Engineer: The target is a bacterial bifunctional deaminase-reductase C-terminal domain-containing protein from the Parcubacteria group, and the binder is a 65-residue minibinder.

Target: MNIILAAVISLDGKITRHNETGAISWNSIEDKKHFARLIAKSDAIIMGRKTYEAARKIIVLSPRRLRIVLTRAPEKYKKEAVSRELEFSKESPRQIIRRLQKMGRRKILIVGGGEIYALFLREGLVSRIELTIEPKIFGTGGNFLAPLQMKKEFRLVSARRLNRRGTLLLTYDVISTT

Starting binder: MSYDDLPPAILAILDRFAREYAKIVGPDGPDDDFIEYAKMMAKAEGATVSEEEKEAGIRGWRARQ

Predicted complex (target, then binder):
Amino acid sequence: MNIILAAVISLDGKITRHNETGAISWNSIEDKKHFARLIAKSDAIIMGRKTYEAARKIIVLSPRRLRIVLTRAPEKYKKEAVSRELEFSKESPRQIIRRLQKMGRRKILIVGGGEIYALFLREGLVSRIELTIEPKIFGTGGNFLAPLQMKKEFRLVSARRLNRRGTLLLTYDVISTT
Amino acid sequence: MSYDDLPPAILAILDRFAREYAKIVGPDGPDDDFIEYAKMMAKAEGATVSEEEKEAGIRGWRARQ
Repeated sequence: MNIILAAVISLDGKITRHNETGAISWNSIEDKKHFARLIAKSDAIIMGRKTYEAARKIIVLSPRRLRIVLTRAPEKYKKEAVSRELEFSKESPRQIIRRLQKMGRRKILIVGGGEIYALFLREGLVSRIELTIEPKIFGTGGNFLAPLQMKKEFRLVSARRLNRRGTLLLTYDVISTT
Repeated sequence: MSYDDLPPAILAILDRFAREYAKIVGPDGPDDDFIEYAKMMAKAEGATVSEEEKEAGIRGWRARQ
């Protein structure tokens, strides 16, 4: 099982600009293509409620890729659920991963937001970080990670400049002791 | 709406998106994934392509491959 955390941030570590809601408008075309490649290779996608609401008009459901939306009130979304394609859940990160493993889902993509990123990182479930950094500073907005105490180490696998403006893609692998 | 009704400029945009995505997943990926990619990229590029045009154009392009 391979669990990839994918994020795009500003230079000052923001995943949203100021109080903006909805689909991110500020990330580069190169980052959008990168996300599309990650999505295409995934068997499951895990996201928080706010991330789902921002992306719902773009999402096209498929039985090849199970989307799981973490929410404290999954019953509120009962009418939107689609068997084998879209679920709403209050399961813990470990419960979700164990269930996905039993279902034979092997390539898992975590797409945010900051609470979801932090929860999966804290539980030691993330195999790889695919981090896009846009050359912008917002000053305010949602942070990449919600504030959770943890100590995690990763090894840089690659650093690529995606365009002339200086969009960077950093790939980090979890440090293995085996 | 039919694939044959689409303006050439719209078809050119959707053809480009479909070819890009086929390099990622191969030619046999499901139409729904191709349509999702087209929705994402049209929004990203500011291309004026309706949802109906995306569906008709991608499905028609795929059927002709």

How does it sit?

Analyst: All the complexes here are modeled, so structures and binding outcomes are predictions rather than measurements. The binder's second helix makes most of the contacts, lying along the target's Lys57 to Val60, pairing acidic side chains with its Arg65 and Arg67, and reaching its Lys32 and Ala36. The first helix and the following loop add contacts nearby.

Engineer: The first mutant combines I24D and E45R. The binder's Ile24, in the first helix, rests against the target's Arg37, while Glu45, in the second, has no stable contact. Is it true that predicted binding is unaffected?

Analyst: No, it drops sharply, and no reliable pose emerges. Aspartate may be a poor substitute for nonpolar packing, even near an arginine, but either substitution could be responsible.

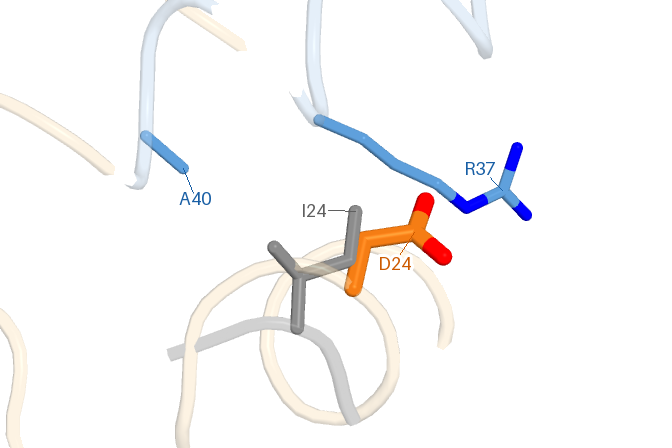
I24D laid onto the earlier pose near target Arg37 and Ala40, with the old side chain gray, the new one orange and target residues blue. Here and below, any dashes link polar atoms that lie close in one sampled model; the text goes by what most predictions agree on, which may be fewer bonds.

Engineer: The binder's neighboring Val25 sits against the target's Ala40. True or false: V25W is predicted to outperform the incumbent, our best design so far.

Analyst: False, it should underperform, and its placement is uncertain. Tryptophan's large ring probably doesn't fit where valine does.

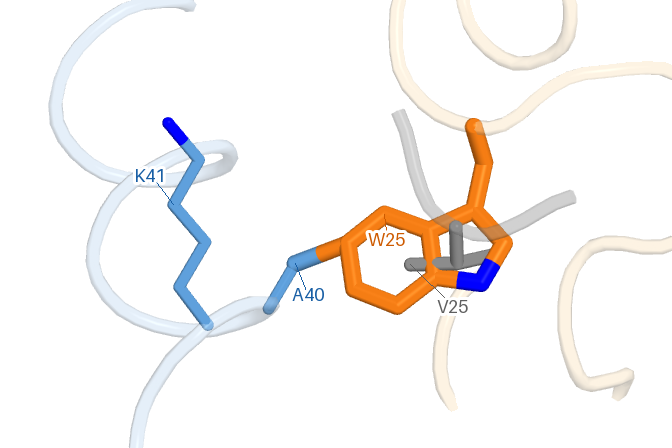
V25W beside target Ala40 and Lys41.

Engineer: In the second helix, the binder's Glu36 touches the target's Ile59 and Val60, hydrogen-bonds to that valine's backbone and forms a salt bridge with its Arg67. Is predicted binding worse or better with E36K plus E45R?

Analyst: Much worse, with no dependable pose. Lysine would put a positive charge beside the target's arginine, a plausible cause, though E45R confounds the comparison.

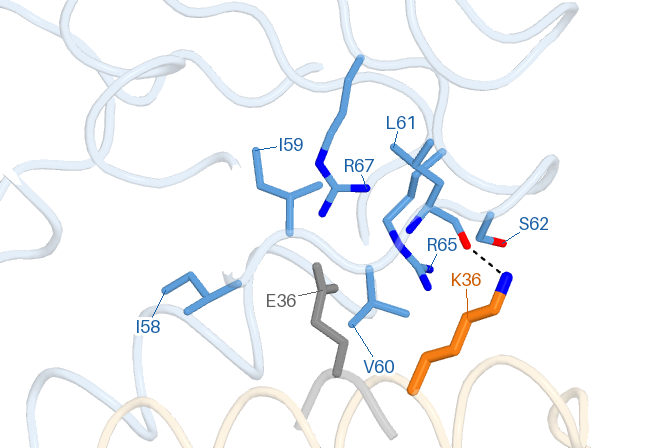
E36K with target Ile58 to Ser62, Arg65 and Arg67.

Engineer: The binder's Lys23, in the first helix, has no lasting contact, and its Ile35, in the second, grazes the target's Val60. Is it true that K23E with I35L leaves predicted binding unaffected?

Analyst: No, it rises, and this mutant becomes the incumbent. Leu35 settles against the target's Val60, while Glu23 makes no steady contact. The pose shifts: the binder's Glu20 meets the target's Lys33, and its Asp32 gains a hydrogen bond to the target's Ser62 and a salt bridge to Arg64. Leucine may fit better, and the added negative charge may suit this basic site, but neither can be credited alone.

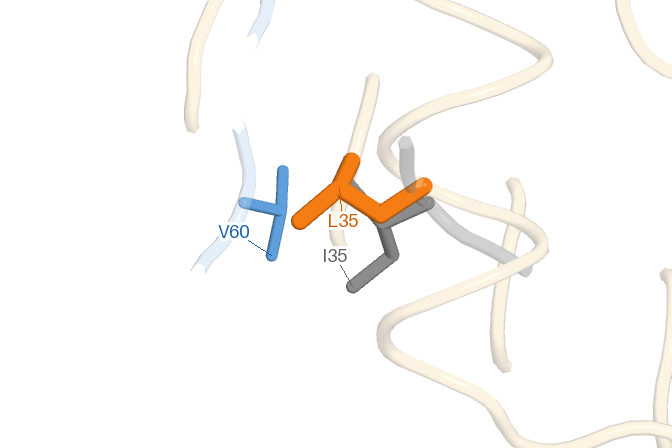
I35L beside target Val60.

Engineer: The binder's Glu20, in the first helix, now lies against the target's Lys33 in a salt bridge. True or false: E20Q is expected to beat the incumbent.

Analyst: False, it is expected to fall far short, without a credible pose. Glutamine keeps roughly the same shape, which points to the lost charge.

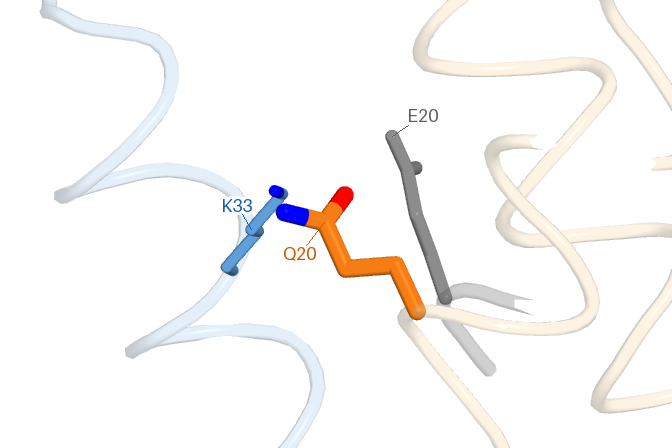
E20Q laid onto the earlier pose near target Lys33.

Engineer: Take E20I with D32S. Besides that Glu20 bridge, the binder has Asp32, in the second helix, bonding with the target's Ser62 and Arg64. Is modeled binding worse or better?

Analyst: Far worse, and the binder cannot be placed reliably. Neither replacement can form a salt bridge, which may explain it, though their effects can't be separated.

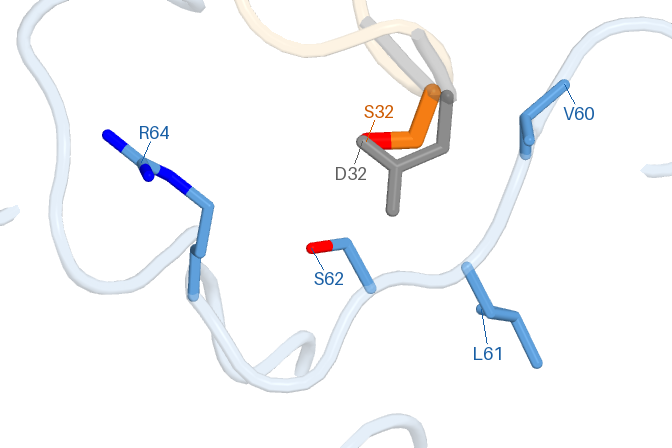
D32S with target Val60, Leu61, Ser62 and Arg64.

Engineer: The binder's Lys39, in the second helix, hydrogen-bonds to the backbone of the target's Lys57 and leans on its Ile58. Is it true that K39Y makes no difference to predicted binding?

Analyst: No, it drops. Tyr39 finds no stable contact and the pose shifts. The binder's Lys54, Ile58 and Arg62 pick up contacts, while its Glu20, Ile24 and Asp32 each lose one. A rigid ring probably can't reproduce lysine's flexible reach to the backbone.

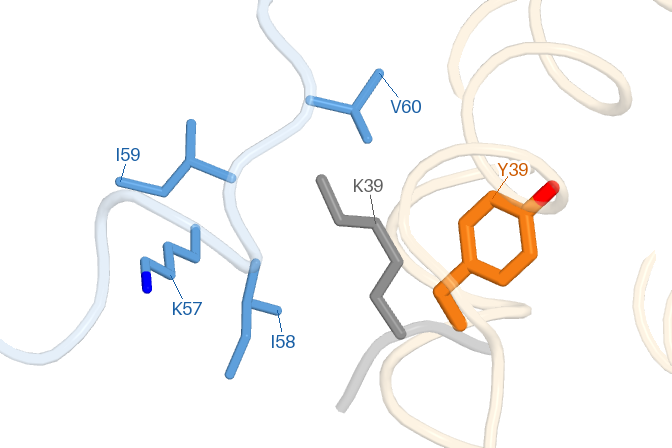
K39Y with target Lys57 to Val60.

Engineer: Further along that helix, the binder's Met41 nestles against the target's Ile29 and Lys32. True or false: M41E should outperform the incumbent.

Analyst: False, it is predicted to do far worse, with no trustworthy pose. Despite the nearby lysine, this spot seems to need nonpolar packing, and burying a carboxylate against isoleucine would be costly.

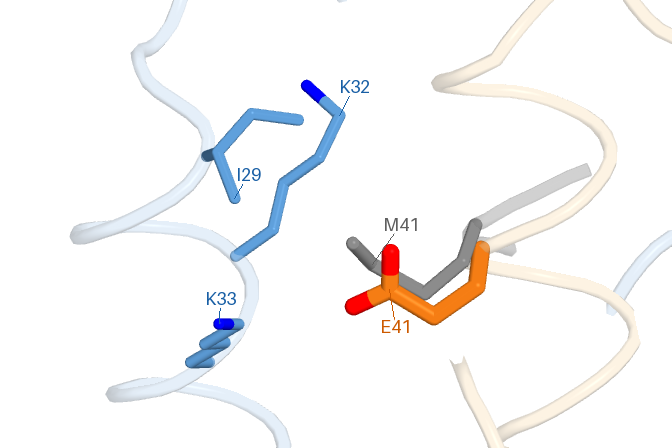
M41E laid onto the earlier pose near target Ile29, Lys32 and Lys33.

Engineer: The binder's Glu36 currently touches the target's Ile58, Ile59 and Val60 and pairs with its Arg67. Is predicted binding worse or better with E36L?

Analyst: Much worse, and the pose is unresolved. Leucine could suit those nonpolar neighbors, but it can't pair with arginine. With only one substitution, this implicates glutamate's polar end more directly.

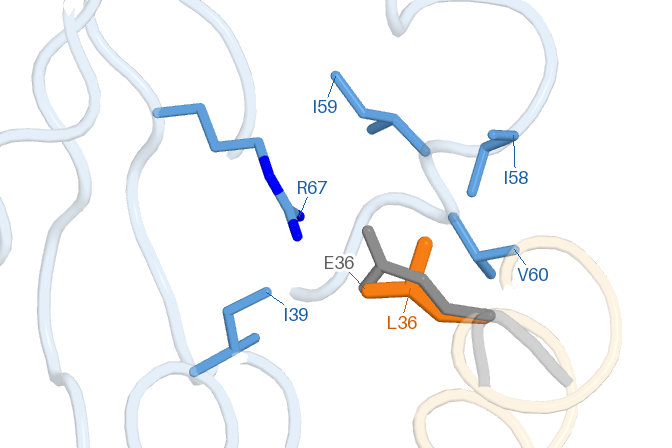
E36L laid onto the earlier pose near target Ile39, Ile58 to Val60 and Arg67.

Engineer: The binder's Gly29, in the loop between the first two helices, makes no regular contact. Is it true that G29A leaves expected binding unaffected?

Analyst: No, it rises, so G29A is carried forward. Ala29 makes no steady contact either. The binder's Val25 regains the target's Ala40, and its Asp32 and Glu36 regain their packing and backbone bond, respectively, at the target's Val60. Meanwhile the binder's Glu20 loses its hold on the target's Lys33, and its Ile24 leaves the target's Ala36. Alanine may stiffen the loop in a useful shape.

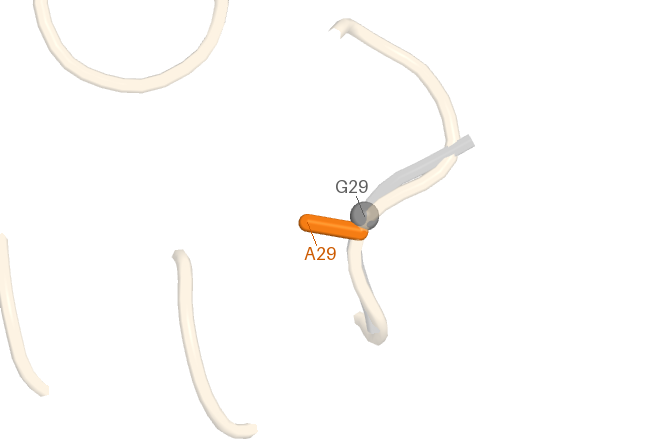
G29A, with no target residue close enough to draw.

Engineer: The binder's Arg62, in the third helix, has no persistent contact. True or false: R62K is predicted to outperform the incumbent.

Analyst: True, and it becomes the new incumbent. Lys62 keeps the charge and also has no steady partner, so the contacts don't explain the gain.

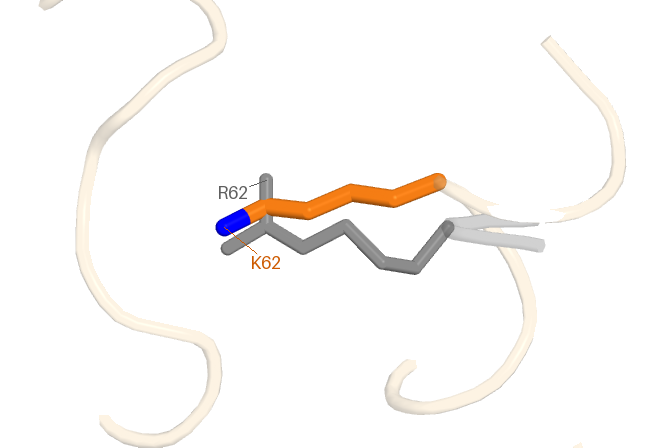
R62K, with no target residue near enough to show.

Engineer: Back in the loop, the binder's Pro30 rests on the target's Arg64. Is computed binding worse or better with P30L?

Analyst: Far worse. Leu30 still touches that arginine. The binder's Asp32 and Glu36 add packing against the target's Ser62 and Ile59, respectively, while its Lys43 loses the target's Ile58. Those changes hardly account for the drop; proline's constraint on the backbone may be what matters.

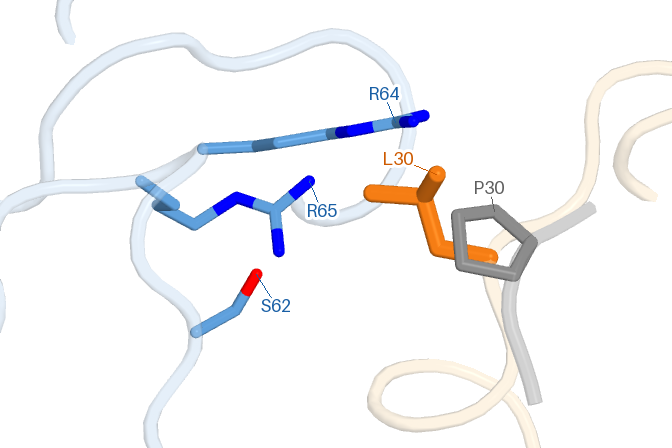
P30L with target Ser62, Arg64 and Arg65.

Engineer: The binder's Ile24 now lies against the target's Lys33 and Arg37, and its Glu36 engages the target's Val60 and Arg67. Is it true that I24T with E36A leaves predicted binding unchanged?

Analyst: No, it falls steeply. Thr24 touches the target's Lys41 instead. Ala36 still meets the target's Val60, but without the hydrogen bond or salt bridge. The binder's Asp32 also loses that valine, and its Lys39 loses the target's Lys57 and Ile58. Removing glutamate is a likely cause, but I24T may contribute.

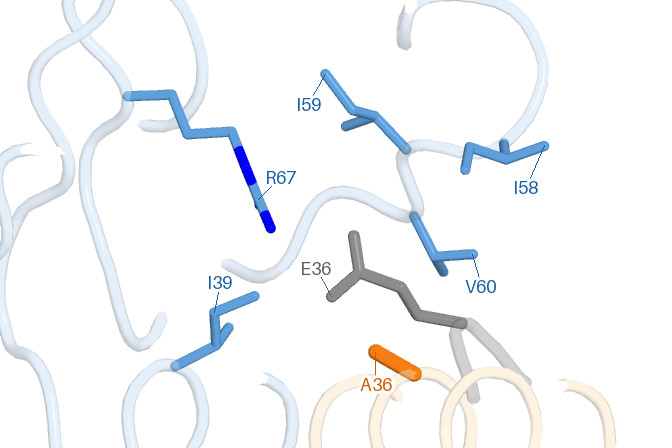
E36A with target Ile39, Ile58 to Val60 and Arg67.

Engineer: In this incumbent, the binder's Glu20 only brushes the target's Lys33. True or false: E20Q should come out ahead here.

Analyst: False, it is predicted to trail badly, and Gln20 has no stable contact. Losing so faint a contact explains little. Longer-range attraction to the basic site could account for both E20Q results.

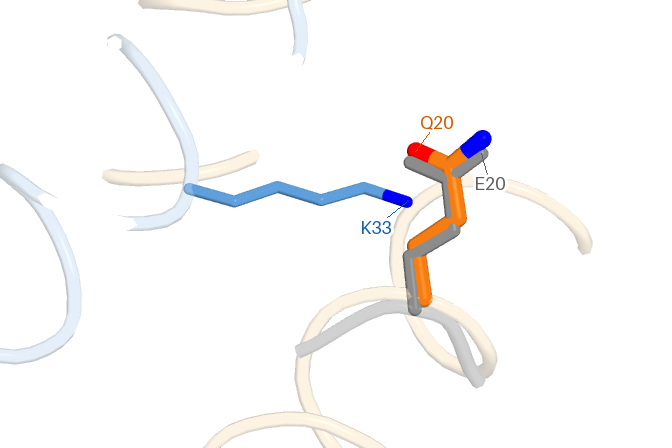
E20Q near target Lys33.

Engineer: The binder's Asp32 now sits against the target's Val60. Is predicted binding worse or better with D32A?

Analyst: Much worse. The binder adopts a different pose, where Ala32 has no steady contact. Aspartate may help orient the helix through its charge or by stabilizing its first turn.

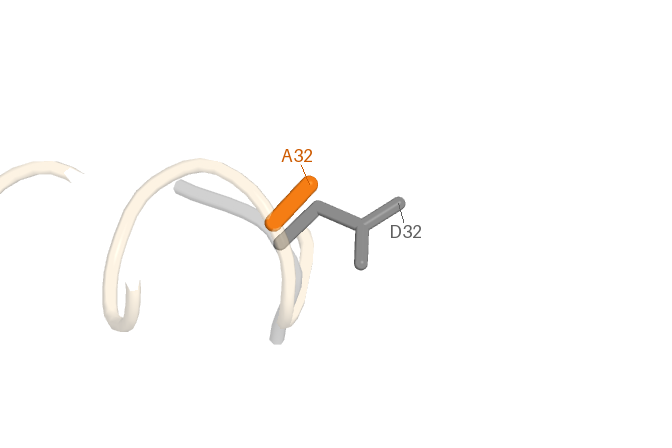
D32A with the old binder laid onto the new pose, and no target residue close enough to draw.

Engineer: The binder's Glu36 still packs against the target's Val60, bonds to its backbone and pairs with the target's Arg67. Is it true that E36I leaves modeled binding unaffected?

Analyst: No, it drops heavily, and no convincing pose remains. Like lysine, leucine and alanine, isoleucine lacks the carboxylate that appears to anchor this position.

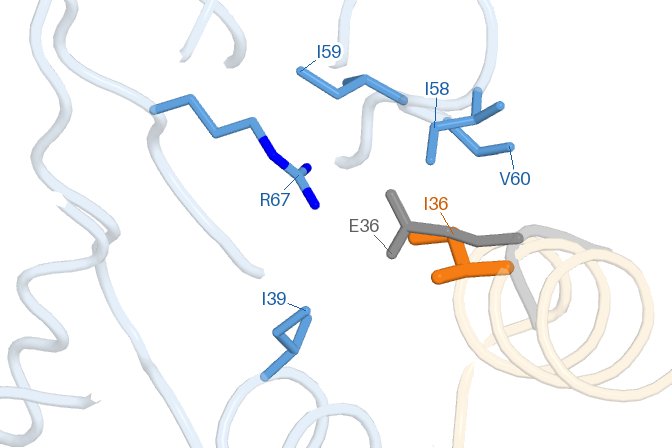
E36I with target Ile39, Ile58 to Val60 and Arg67.

Engineer: The binder's Lys43, in the second helix, touches the target's Ala23 and Ile58. True or false: K43A is predicted to outperform the incumbent.

Analyst: False, the two should roughly tie, so the incumbent stays. Ala43 loses both contacts, suggesting they contribute little.

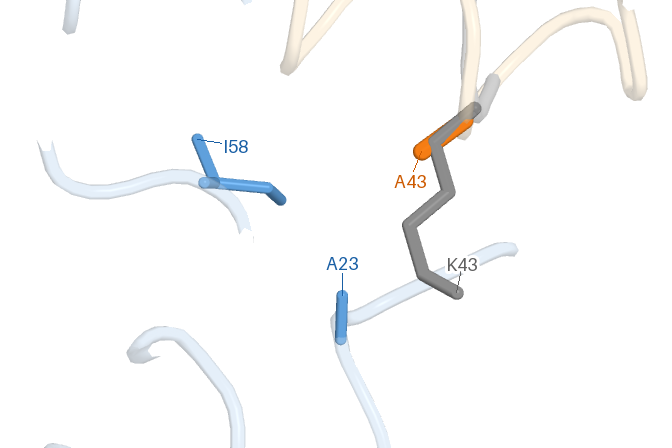
K43A with target Ala23 and Ile58.

Engineer: Which design is best overall?

Analyst: The one carrying K23E, I35L, G29A and R62K. It is predicted to bind far better than the start, with a confidently modeled interface.

Final binder: MSYDDLPPAILAILDRFAREYAEIVGPDAPDDDFLEYAKMMAKAEGATVSEEEKEAGIRGWKARQ

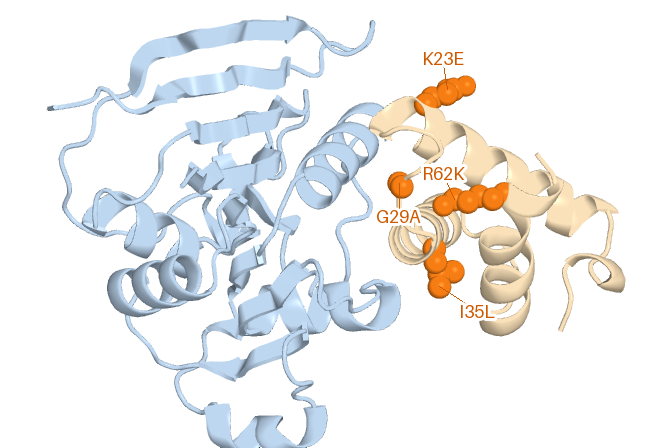
The final complex, with the target pale blue, the binder pale orange and side chains that differ from the start as orange spheres.

Engineer: What does this target want from a binder?

Analyst: The predictions favor acidic side chains at particular places on this basic site: the binder's Glu36 against the target's Arg67 and Val60 backbone, Asp32 near that valine, and Glu20 near the target's Lys33. The binder's Asp33 also pairs with the target's Arg65, though its importance is untested.

They favor nonpolar packing from the binder's Met41 against the target's Ile29 and Lys32, and a compact Val25 against the target's Ala40. The binder's Ile24 and Leu35 look useful too, but their evidence comes from paired substitutions. Its Lys39 seems suited to reaching the target's Lys57 backbone, and its loop does best with Ala29 and Pro30. Its position 62 prefers lysine to arginine for unclear reasons, while position 43 tolerates alanine.

In the binder, the predictions argue against removing the acids at 20, 32 or 36, putting an acid at 41, placing aromatic rings at 25 or 39, or trading the loop proline for leucine.